# Reading a Nanobody Interface, One Mutation at a Time

The target is a RelE/ParE family toxin from Alphaproteobacteria, part of a type II toxin-antitoxin system. The binder is a nanobody.

Target sequence: MGYRFSEQALNDADALYQSSLDQFGPRAAERYFAFMLNAAQFAADHPLASPERTGSSIPLRVRYFGAHLLVYQTVEGGIVIQRIFHQNQDWFDLL

Starting binder sequence: DVQLVESGGGLVQPGGSLRLSCAASESISGVKFMAWYRQGPGEQRELVAVILRGGSGVYADSVKGRFTISRDNAKNMVYLLMSNLRPEDTAVYYCNRLSSGPWGQGTQVTVSS

Structure prediction before any mutation:
Amino acid sequence: MGYRFSEQALNDADALYQSSLDQFGPRAAERYFAFMLNAAQFAADHPLASPERTGSSIPLRVRYFGAHLLVYQTVEGGIVIQRIFHQNQDWFDLL
Amino acid sequence: DVQLVESGGGLVQPGGSLRLSCAASESISGVKFMAWYRQGPGEQRELVAVILRGGSGVYADSVKGRFTISRDNAKNMVYLLMSNLRPEDTAVYYCNRLSSGPWGQGTQVTVSS
């Protein structure tokens, strides 16, 4: 099962990487980005393992990694990662 | 839509090296991530490497230390330098963004004696 990132999720991933780079340097940022990709692969391999969040107009699921979370939607053949948020954001309102 | 064309594959002996190329039809200087994927016989397509806008590479565990992803924004090119190749690296290799498709034809890499 595969994953892909929406255009918004690519922007979120770039922002996450830049923040990690600025705060912790390139090696830490690379490791955290790899950690994010591992979480994305896990979600793609087990698309229904993460709980569905109610209250949105479409069925979305959330997979946490570190201080962040992936918001994704199941599709034929895998998942689409729609957003990546920090756990402290009001992410539900940003959907 | 950006067109991506892979090349540089071939038959190589175990322990050998190849450099794959990915030519983009439009500027990639603003593209945040470029990636290489591969699909072996009867397998799902898997991520091999990602290059970030700043030039850092992130790799699948199976290729870490052996493969190097790079990009040349001036030439609209992405590269995958593969070293110390193993039979399990046999696959069709595809260049893409982290977003889905469209997929190119890919380039076949066959590692065999």

Numbering simply runs along each chain as shown. The structures are models, and the direction of every binding change is a computed prediction that no experiment has confirmed.

The target's site is mostly helical, with a strand at its edge. Its L10, A13 and F33 form a greasy surface that receives the binder's F33, in CDR1. Beside it, the target's N11 and D14 face two positive binder residues: K32 hydrogen-bonds to N11, and R53 in CDR2 forms a salt bridge with D14. Further along CDR2, L52 touches the target's Y17 and F33, while S56 hydrogen-bonds to Y17 and E30. In CDR3, L98 sits on the target's F5 and L10, and S100 hydrogen-bonds to R4.

Each mutant below starts from the running best, which at first is the starting design.

## L98E

L98, in the binder's CDR3, rests against the target's F5 and L10. What happens when this greasy side chain becomes a negatively charged one?

The mutant is predicted to destabilize the complex, so the running best stays. The model no longer places E98 reliably, so its new contacts can't be read. A likely reason is that a charge is poorly suited to a spot lined with nonpolar side chains.

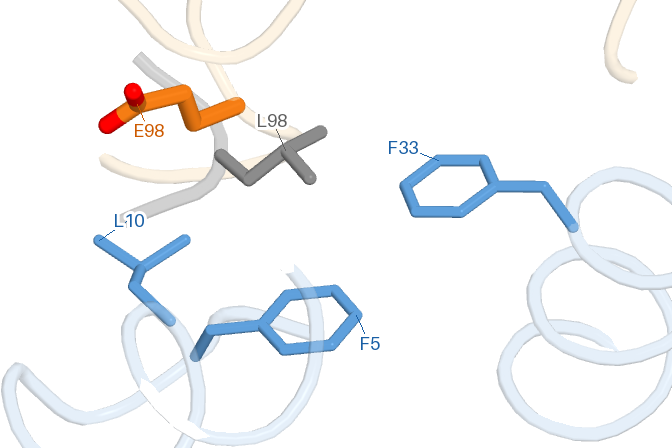
Close-up of L98E, with the old side chain in gray, the new one in orange and the target's F5, L10 and F33 in blue. The close-ups each come from a single predicted structure, whose polar contacts are dashed; the text counts only contacts that most of the models share.

## K32E, F33S and R53S

Three binder residues change together. K32 bonds to the target's N11 and lies along D14; F33 fills the greasy surface around L10, A13, D14 and F33; R53 pairs with D14. Can the interface absorb all three?

By the score, this mutant is far inferior, and it is set aside. None of the new side chains has a trustworthy position. The set removes two positive charges near D14, adds a negative one and shrinks an aromatic ring, which probably hurts, but the shares can't be separated.

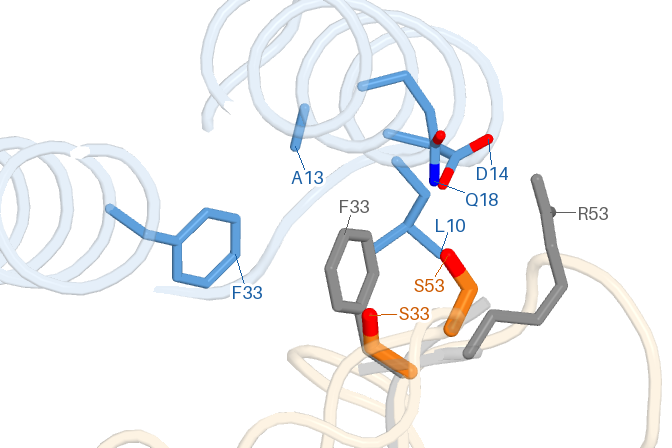
Close-up of F33S and R53S, laid onto the earlier design's pose, near the target's L10, A13, D14, Q18 and F33.

## F33L and S56P

Here the binder's F33 stays greasy but loses its ring, while S56, which hydrogen-bonds to the target's Y17 and E30, becomes proline. Is leucine close enough to phenylalanine, and can S56 be spared?

The pair is predicted to destabilize the complex strongly, and the running best is unchanged. Neither L33 nor P56 is placed with confidence. Leucine lacks the aromatic ring and proline lacks serine's hydroxyl, so either loss may matter; this mutant can't say which.

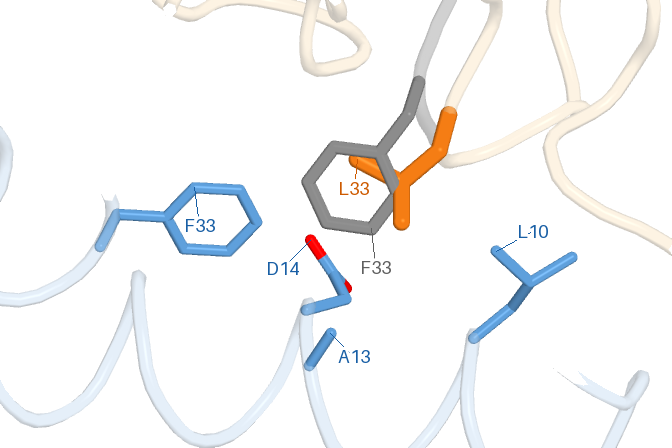
Close-up of F33L near the target's L10, A13, D14 and F33.

## S56T

Now S56 changes alone, to threonine, which keeps a hydroxyl and adds a methyl group. Would you expect the bonds to Y17 and E30 to survive, and does it matter?

The score hardly moves: this mutant is about level with the running best, which is kept. T56 still lies against the target's E30, but both hydrogen bonds are gone from the model. Elsewhere, the binder's Q44 now touches M1. The two side chains are similar in size and polarity, which may be why so little changes.

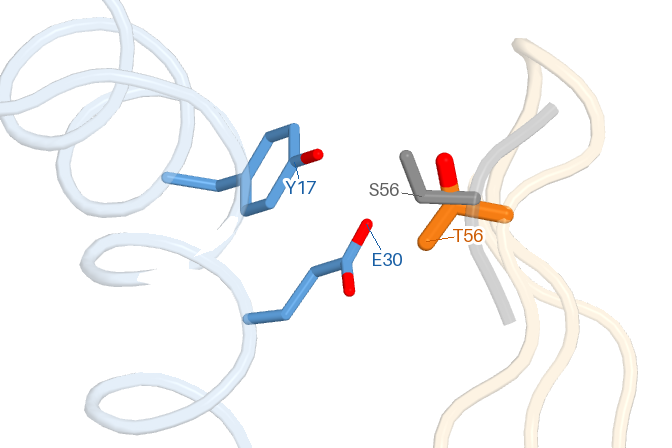
Close-up of S56T near the target's Y17 and E30.

## L98R

Back at L98, still set against the target's F5 and L10, the replacement is now positive. If a negative charge does poorly here, might the opposite charge do well?

It does not: the mutant is far inferior by the score and goes no further. R98 has no dependable position in the model. Since both charges fail here, the likelier problem is charge itself on a greasy surface, rather than its sign.

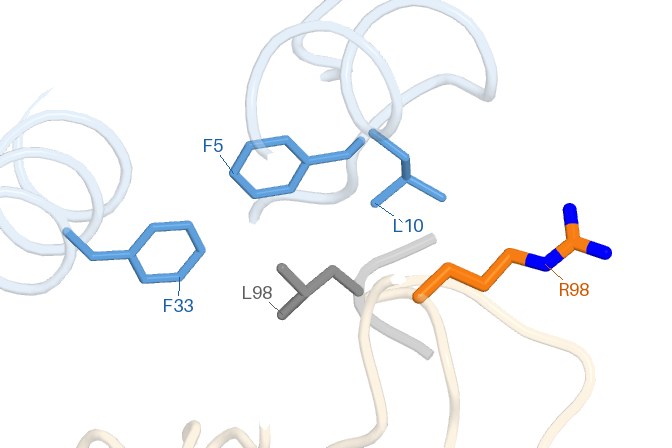
Close-up of L98R, laid onto the earlier design's pose, near the target's F5, L10 and F33.

## G54D and S56R

Two CDR2 positions change at once. G54 has no lasting contact with the target, and S56 bonds to Y17 and E30. What could an acid and a base add side by side?

This mutant is predicted to stabilize the complex, and it becomes the running best. D54 hydrogen-bonds to the target's Y17, while R56 forms a salt bridge with E30 and also touches P26. In CDR3, S100 gives up its contacts with R4. Opposite charges meeting at E30 probably help, though the two mutations arrive together and the credit can't be divided.

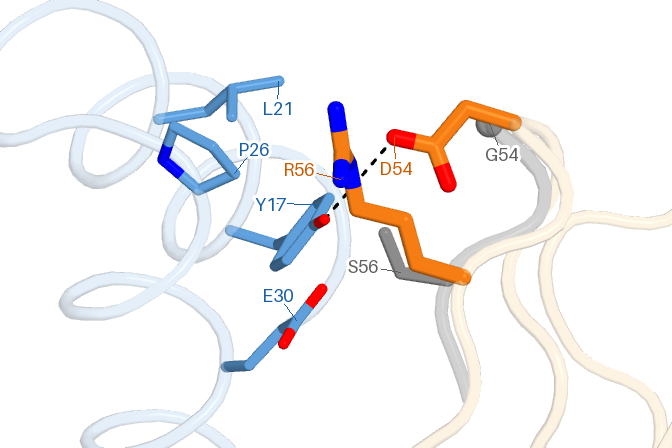
Close-up of S56R and G54D near the target's Y17, L21, P26 and E30.

## L52F

In the running best, the binder's L52 lies against the target's Y17. Does a larger, aromatic side chain fit here?

It appears so, because the mutant is superior by the score and is carried forward. F52 reaches both Y17 and the target's F33. The broader aromatic surface, set between two aromatic residues, is a plausible reason.

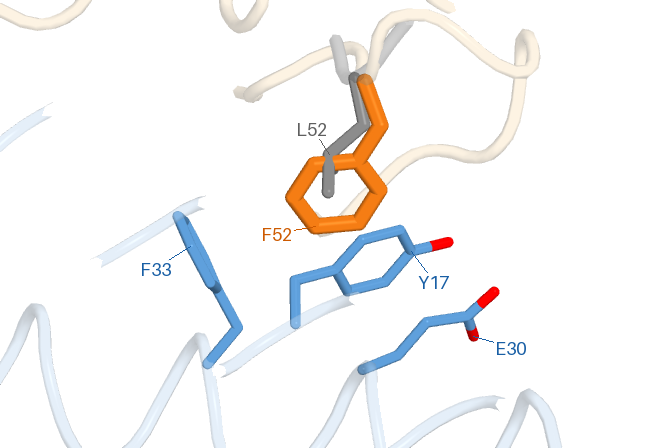
Close-up of L52F near the target's Y17, E30 and F33.

## R53S

R53 paired with D14 in the starting design, but the current model shows it making no lasting contact. Is it now free to become a small serine?

The prediction is a large destabilization, so R53 stays. S53 touches nothing on the target either. Around it, D54 loses its packing against Y17, and S99 trades its contacts with Y3 for one with L10. These shifts explain the result only in part; losing a positive charge near acidic D14 may also count.

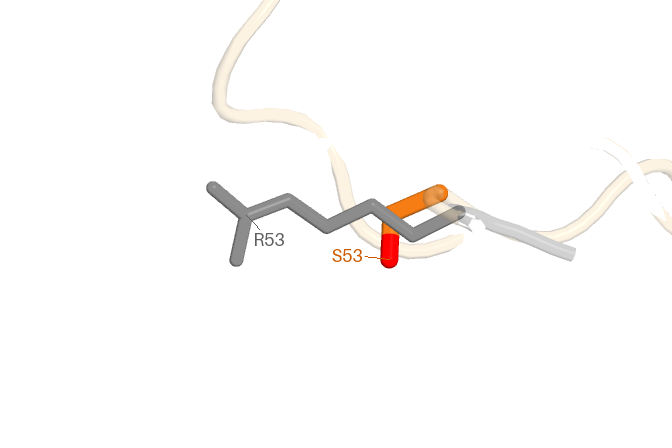
Close-up of R53S, with no target residue near enough to be drawn.

## F33Y

The binder's F33 is still surrounded by the target's L10, A13, D14 and F33. Tyrosine keeps the ring and adds a hydroxyl. Does it make a good substitute?

The mutant is far inferior by the score and is dropped. Y33 hydrogen-bonds to the backbone of D14 but no longer touches A13. K32 gains a salt bridge with D14 while losing its packing on N11, and D54 loses Y17 altogether. The added polar group is probably unwelcome on such a greasy surface, despite the new bonds.

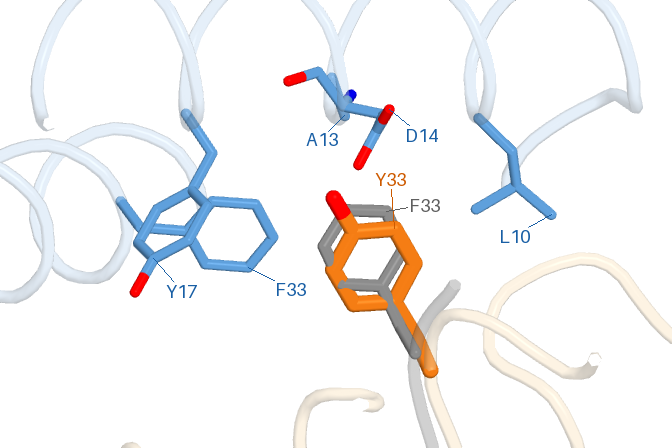
Close-up of F33Y near the target's L10, A13, D14, Y17 and F33.

## V31T, S99G and G101R

Of these three binder residues, only S99 has a lasting contact, a hydrogen bond to the backbone of the target's Y3. What happens when it loses its side chain while an arginine appears nearby?

This mutant is predicted to destabilize the complex, and the running best holds. G99 keeps only a faint contact with Y3 and R4. R101 lies against the target's R4, a residue of the same charge, while T31 touches nothing. The contacts don't settle which of the three mutations is to blame.

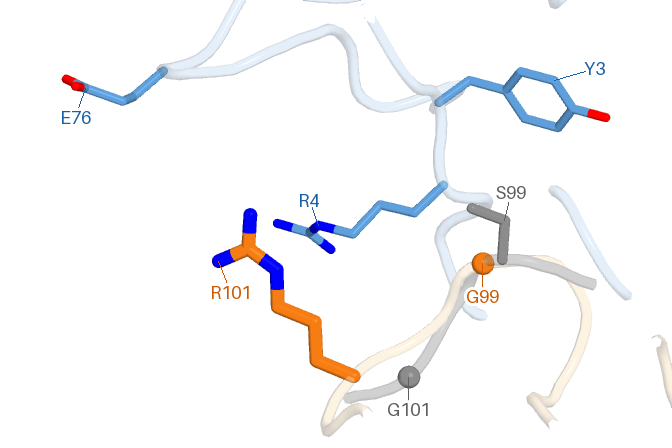
Close-up of S99G and G101R near the target's Y3, R4 and E76.

## L98E, revisited

The running best has changed since this mutation was first tried, and L98 now touches the target's F33 as well as F5 and L10. Does the new setting make glutamate more tolerable?

On the contrary, the predicted destabilization is now large, and L98 remains. E98 again lacks a reliable position. The same inference holds: a charge replaces a side chain with greasy neighbors.

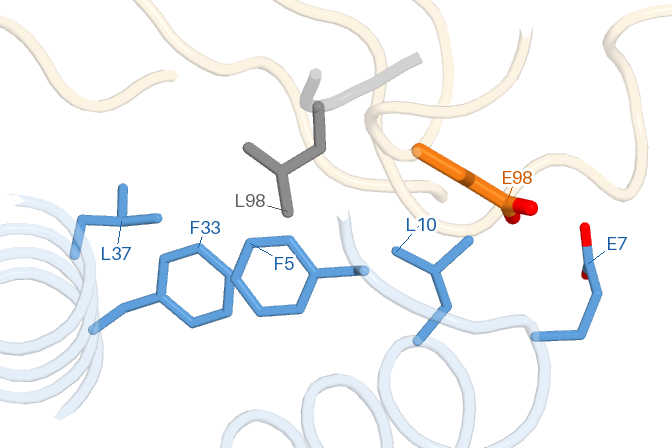
Close-up of L98E, laid onto the earlier design's pose, near the target's F5, E7, L10, F33 and L37.

## R56T

In the current model, R56 rests on the target's P26. Could the shorter, uncharged threonine do the same job?

By the score it falls far short, and R56 is kept. T56 lies against E30, and V58 picks up the target's F33, but D54 loses its packing on Y17 and S99 loses Y3. Giving up arginine's length and positive charge near acidic E30 is a likely cause.

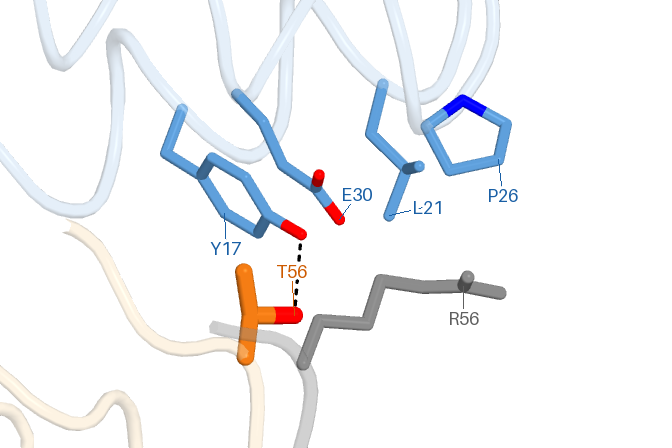
Close-up of R56T near the target's Y17, L21, P26 and E30.

## F52I

F52 sits against the target's Y17 and F33. Isoleucine is also greasy, but smaller and not aromatic. Is greasiness enough?

Apparently not: the mutant is inferior by the score, and F52 stays. I52 keeps Y17 but loses F33, which V58 now touches instead, and S99 lets go of Y3. The smaller, ringless side chain probably covers less of this aromatic surface.

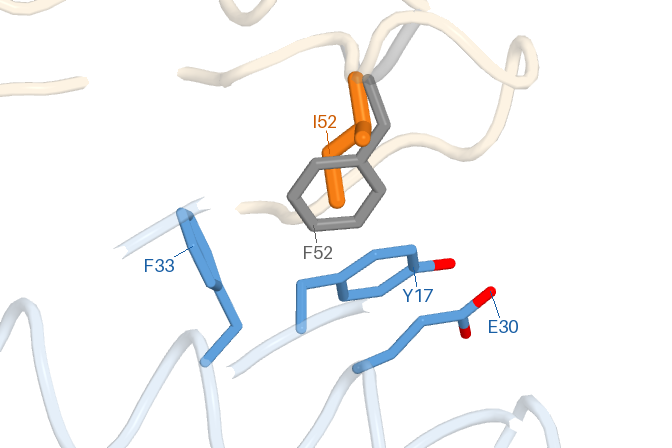
Close-up of F52I near the target's Y17, E30 and F33.

## R53S and G101R

Neither R53 nor G101 has a lasting contact in the running best. Can a new arginine in CDR3 make up for one removed from CDR2?

The pair is predicted to destabilize the complex strongly and is rejected. S53 remains without a partner, and R101 comes near the target's R4, which has the same charge. K32 gains a salt bridge with D14 but loses its bond to N11, and S99 loses Y3. R53S alone is also heavily unfavorable, so G101R at least does not rescue it.

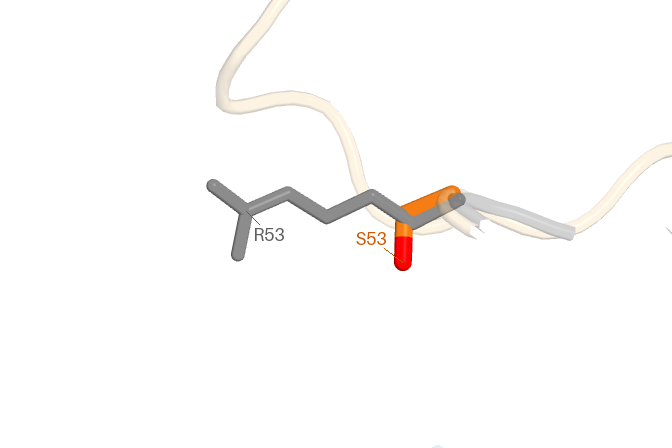
Close-up of R53S, with no target residue near enough to be drawn.

## S99G, S100G and G101R

S99 bonds to the backbone of the target's Y3, S100 touches F5, and G101 touches nothing. What if both serines become glycine and the arginine returns?

This time the mutant is predicted to stabilize the complex, and it becomes the running best. R101 lies against R4, G99 makes only faint contact with the strand, and G100 makes none. Q44 gains a hydrogen bond to D45, while V58 loses A34 and L98 loses L10. The contacts don't clearly explain the gain. S99G and G101R also appear in the losing set with V31T, so their effect seems to depend on their companions.

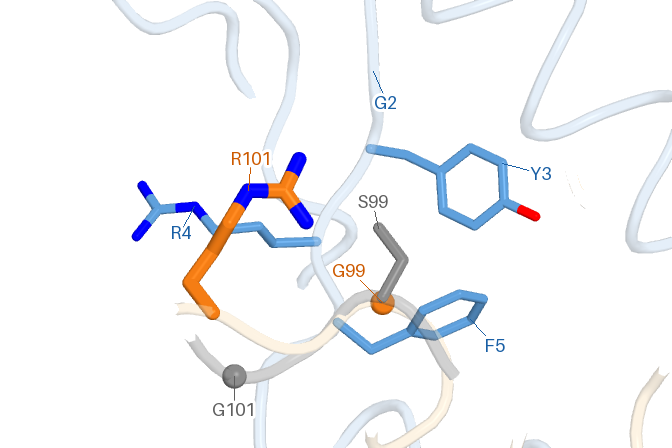
Close-up of S99G and G101R near the target's G2, Y3, R4 and F5.

## V50W

V50, in CDR2, only grazes the target's F33 and L37. Would a large tryptophan make better use of them?

The mutant is far inferior by the score, so the running best stands. W50 does lie against F33, A34 and L37, but Q44 loses its bond to D45 and D54 its packing on Y17. The added bulk probably disturbs neighbors that matter more than the contacts it gains.

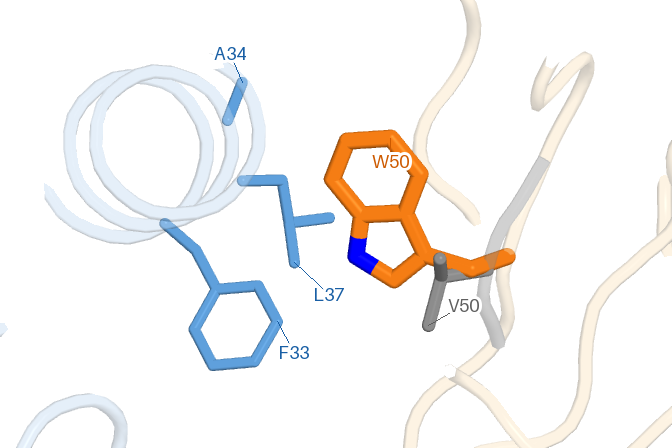
Close-up of V50W near the target's F33, A34 and L37.

## The overall best

The best design is the one carrying L52F, G54D, S56R, S99G, S100G and G101R. It is predicted to bind much better than the start.

Final binder sequence: DVQLVESGGGLVQPGGSLRLSCAASESISGVKFMAWYRQGPGEQRELVAVIFRDGRGVYADSVKGRFTISRDNAKNMVYLLMSNLRPEDTAVYYCNRLGGRPWGQGTQVTVSS

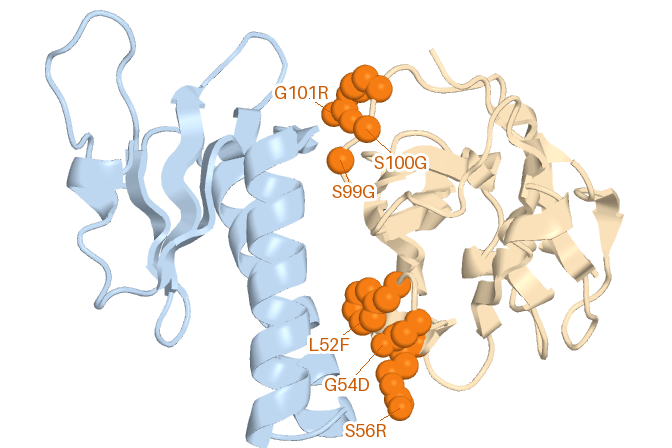
The whole final complex, with the target in pale blue, the binder in pale orange and the side chains that differ from the start as orange spheres.

## What this target wants from a binder

The predictions favor a greasy core with charged residues around it. At position 33, keep phenylalanine: tyrosine fails alone, while leucine and serine fail in company. At 98, keep a nonpolar side chain such as leucine, since neither charge is tolerated. At 52, phenylalanine does better than leucine or isoleucine against the target's Y17 and F33.

Around that core, positive charge suits the acidic residues. R53 should stay, and it pairs with D14 again in the final model. K32 faces N11 and D14, but it was changed only alongside other residues, so its own weight is uncertain. R56 is favored near P26 and E30 in the improved design, although serine and threonine score alike there in the original. D54 bonds to Y17, but its separate value is untested.

At 50, avoid great bulk. At 99 to 101, glycine, glycine and arginine work as a set, which is no evidence for any one of them alone. Finally, judge a mutation by more than the contacts it adds: tyrosine at 33 and tryptophan at 50 both gain some, and both are predicted to weaken binding.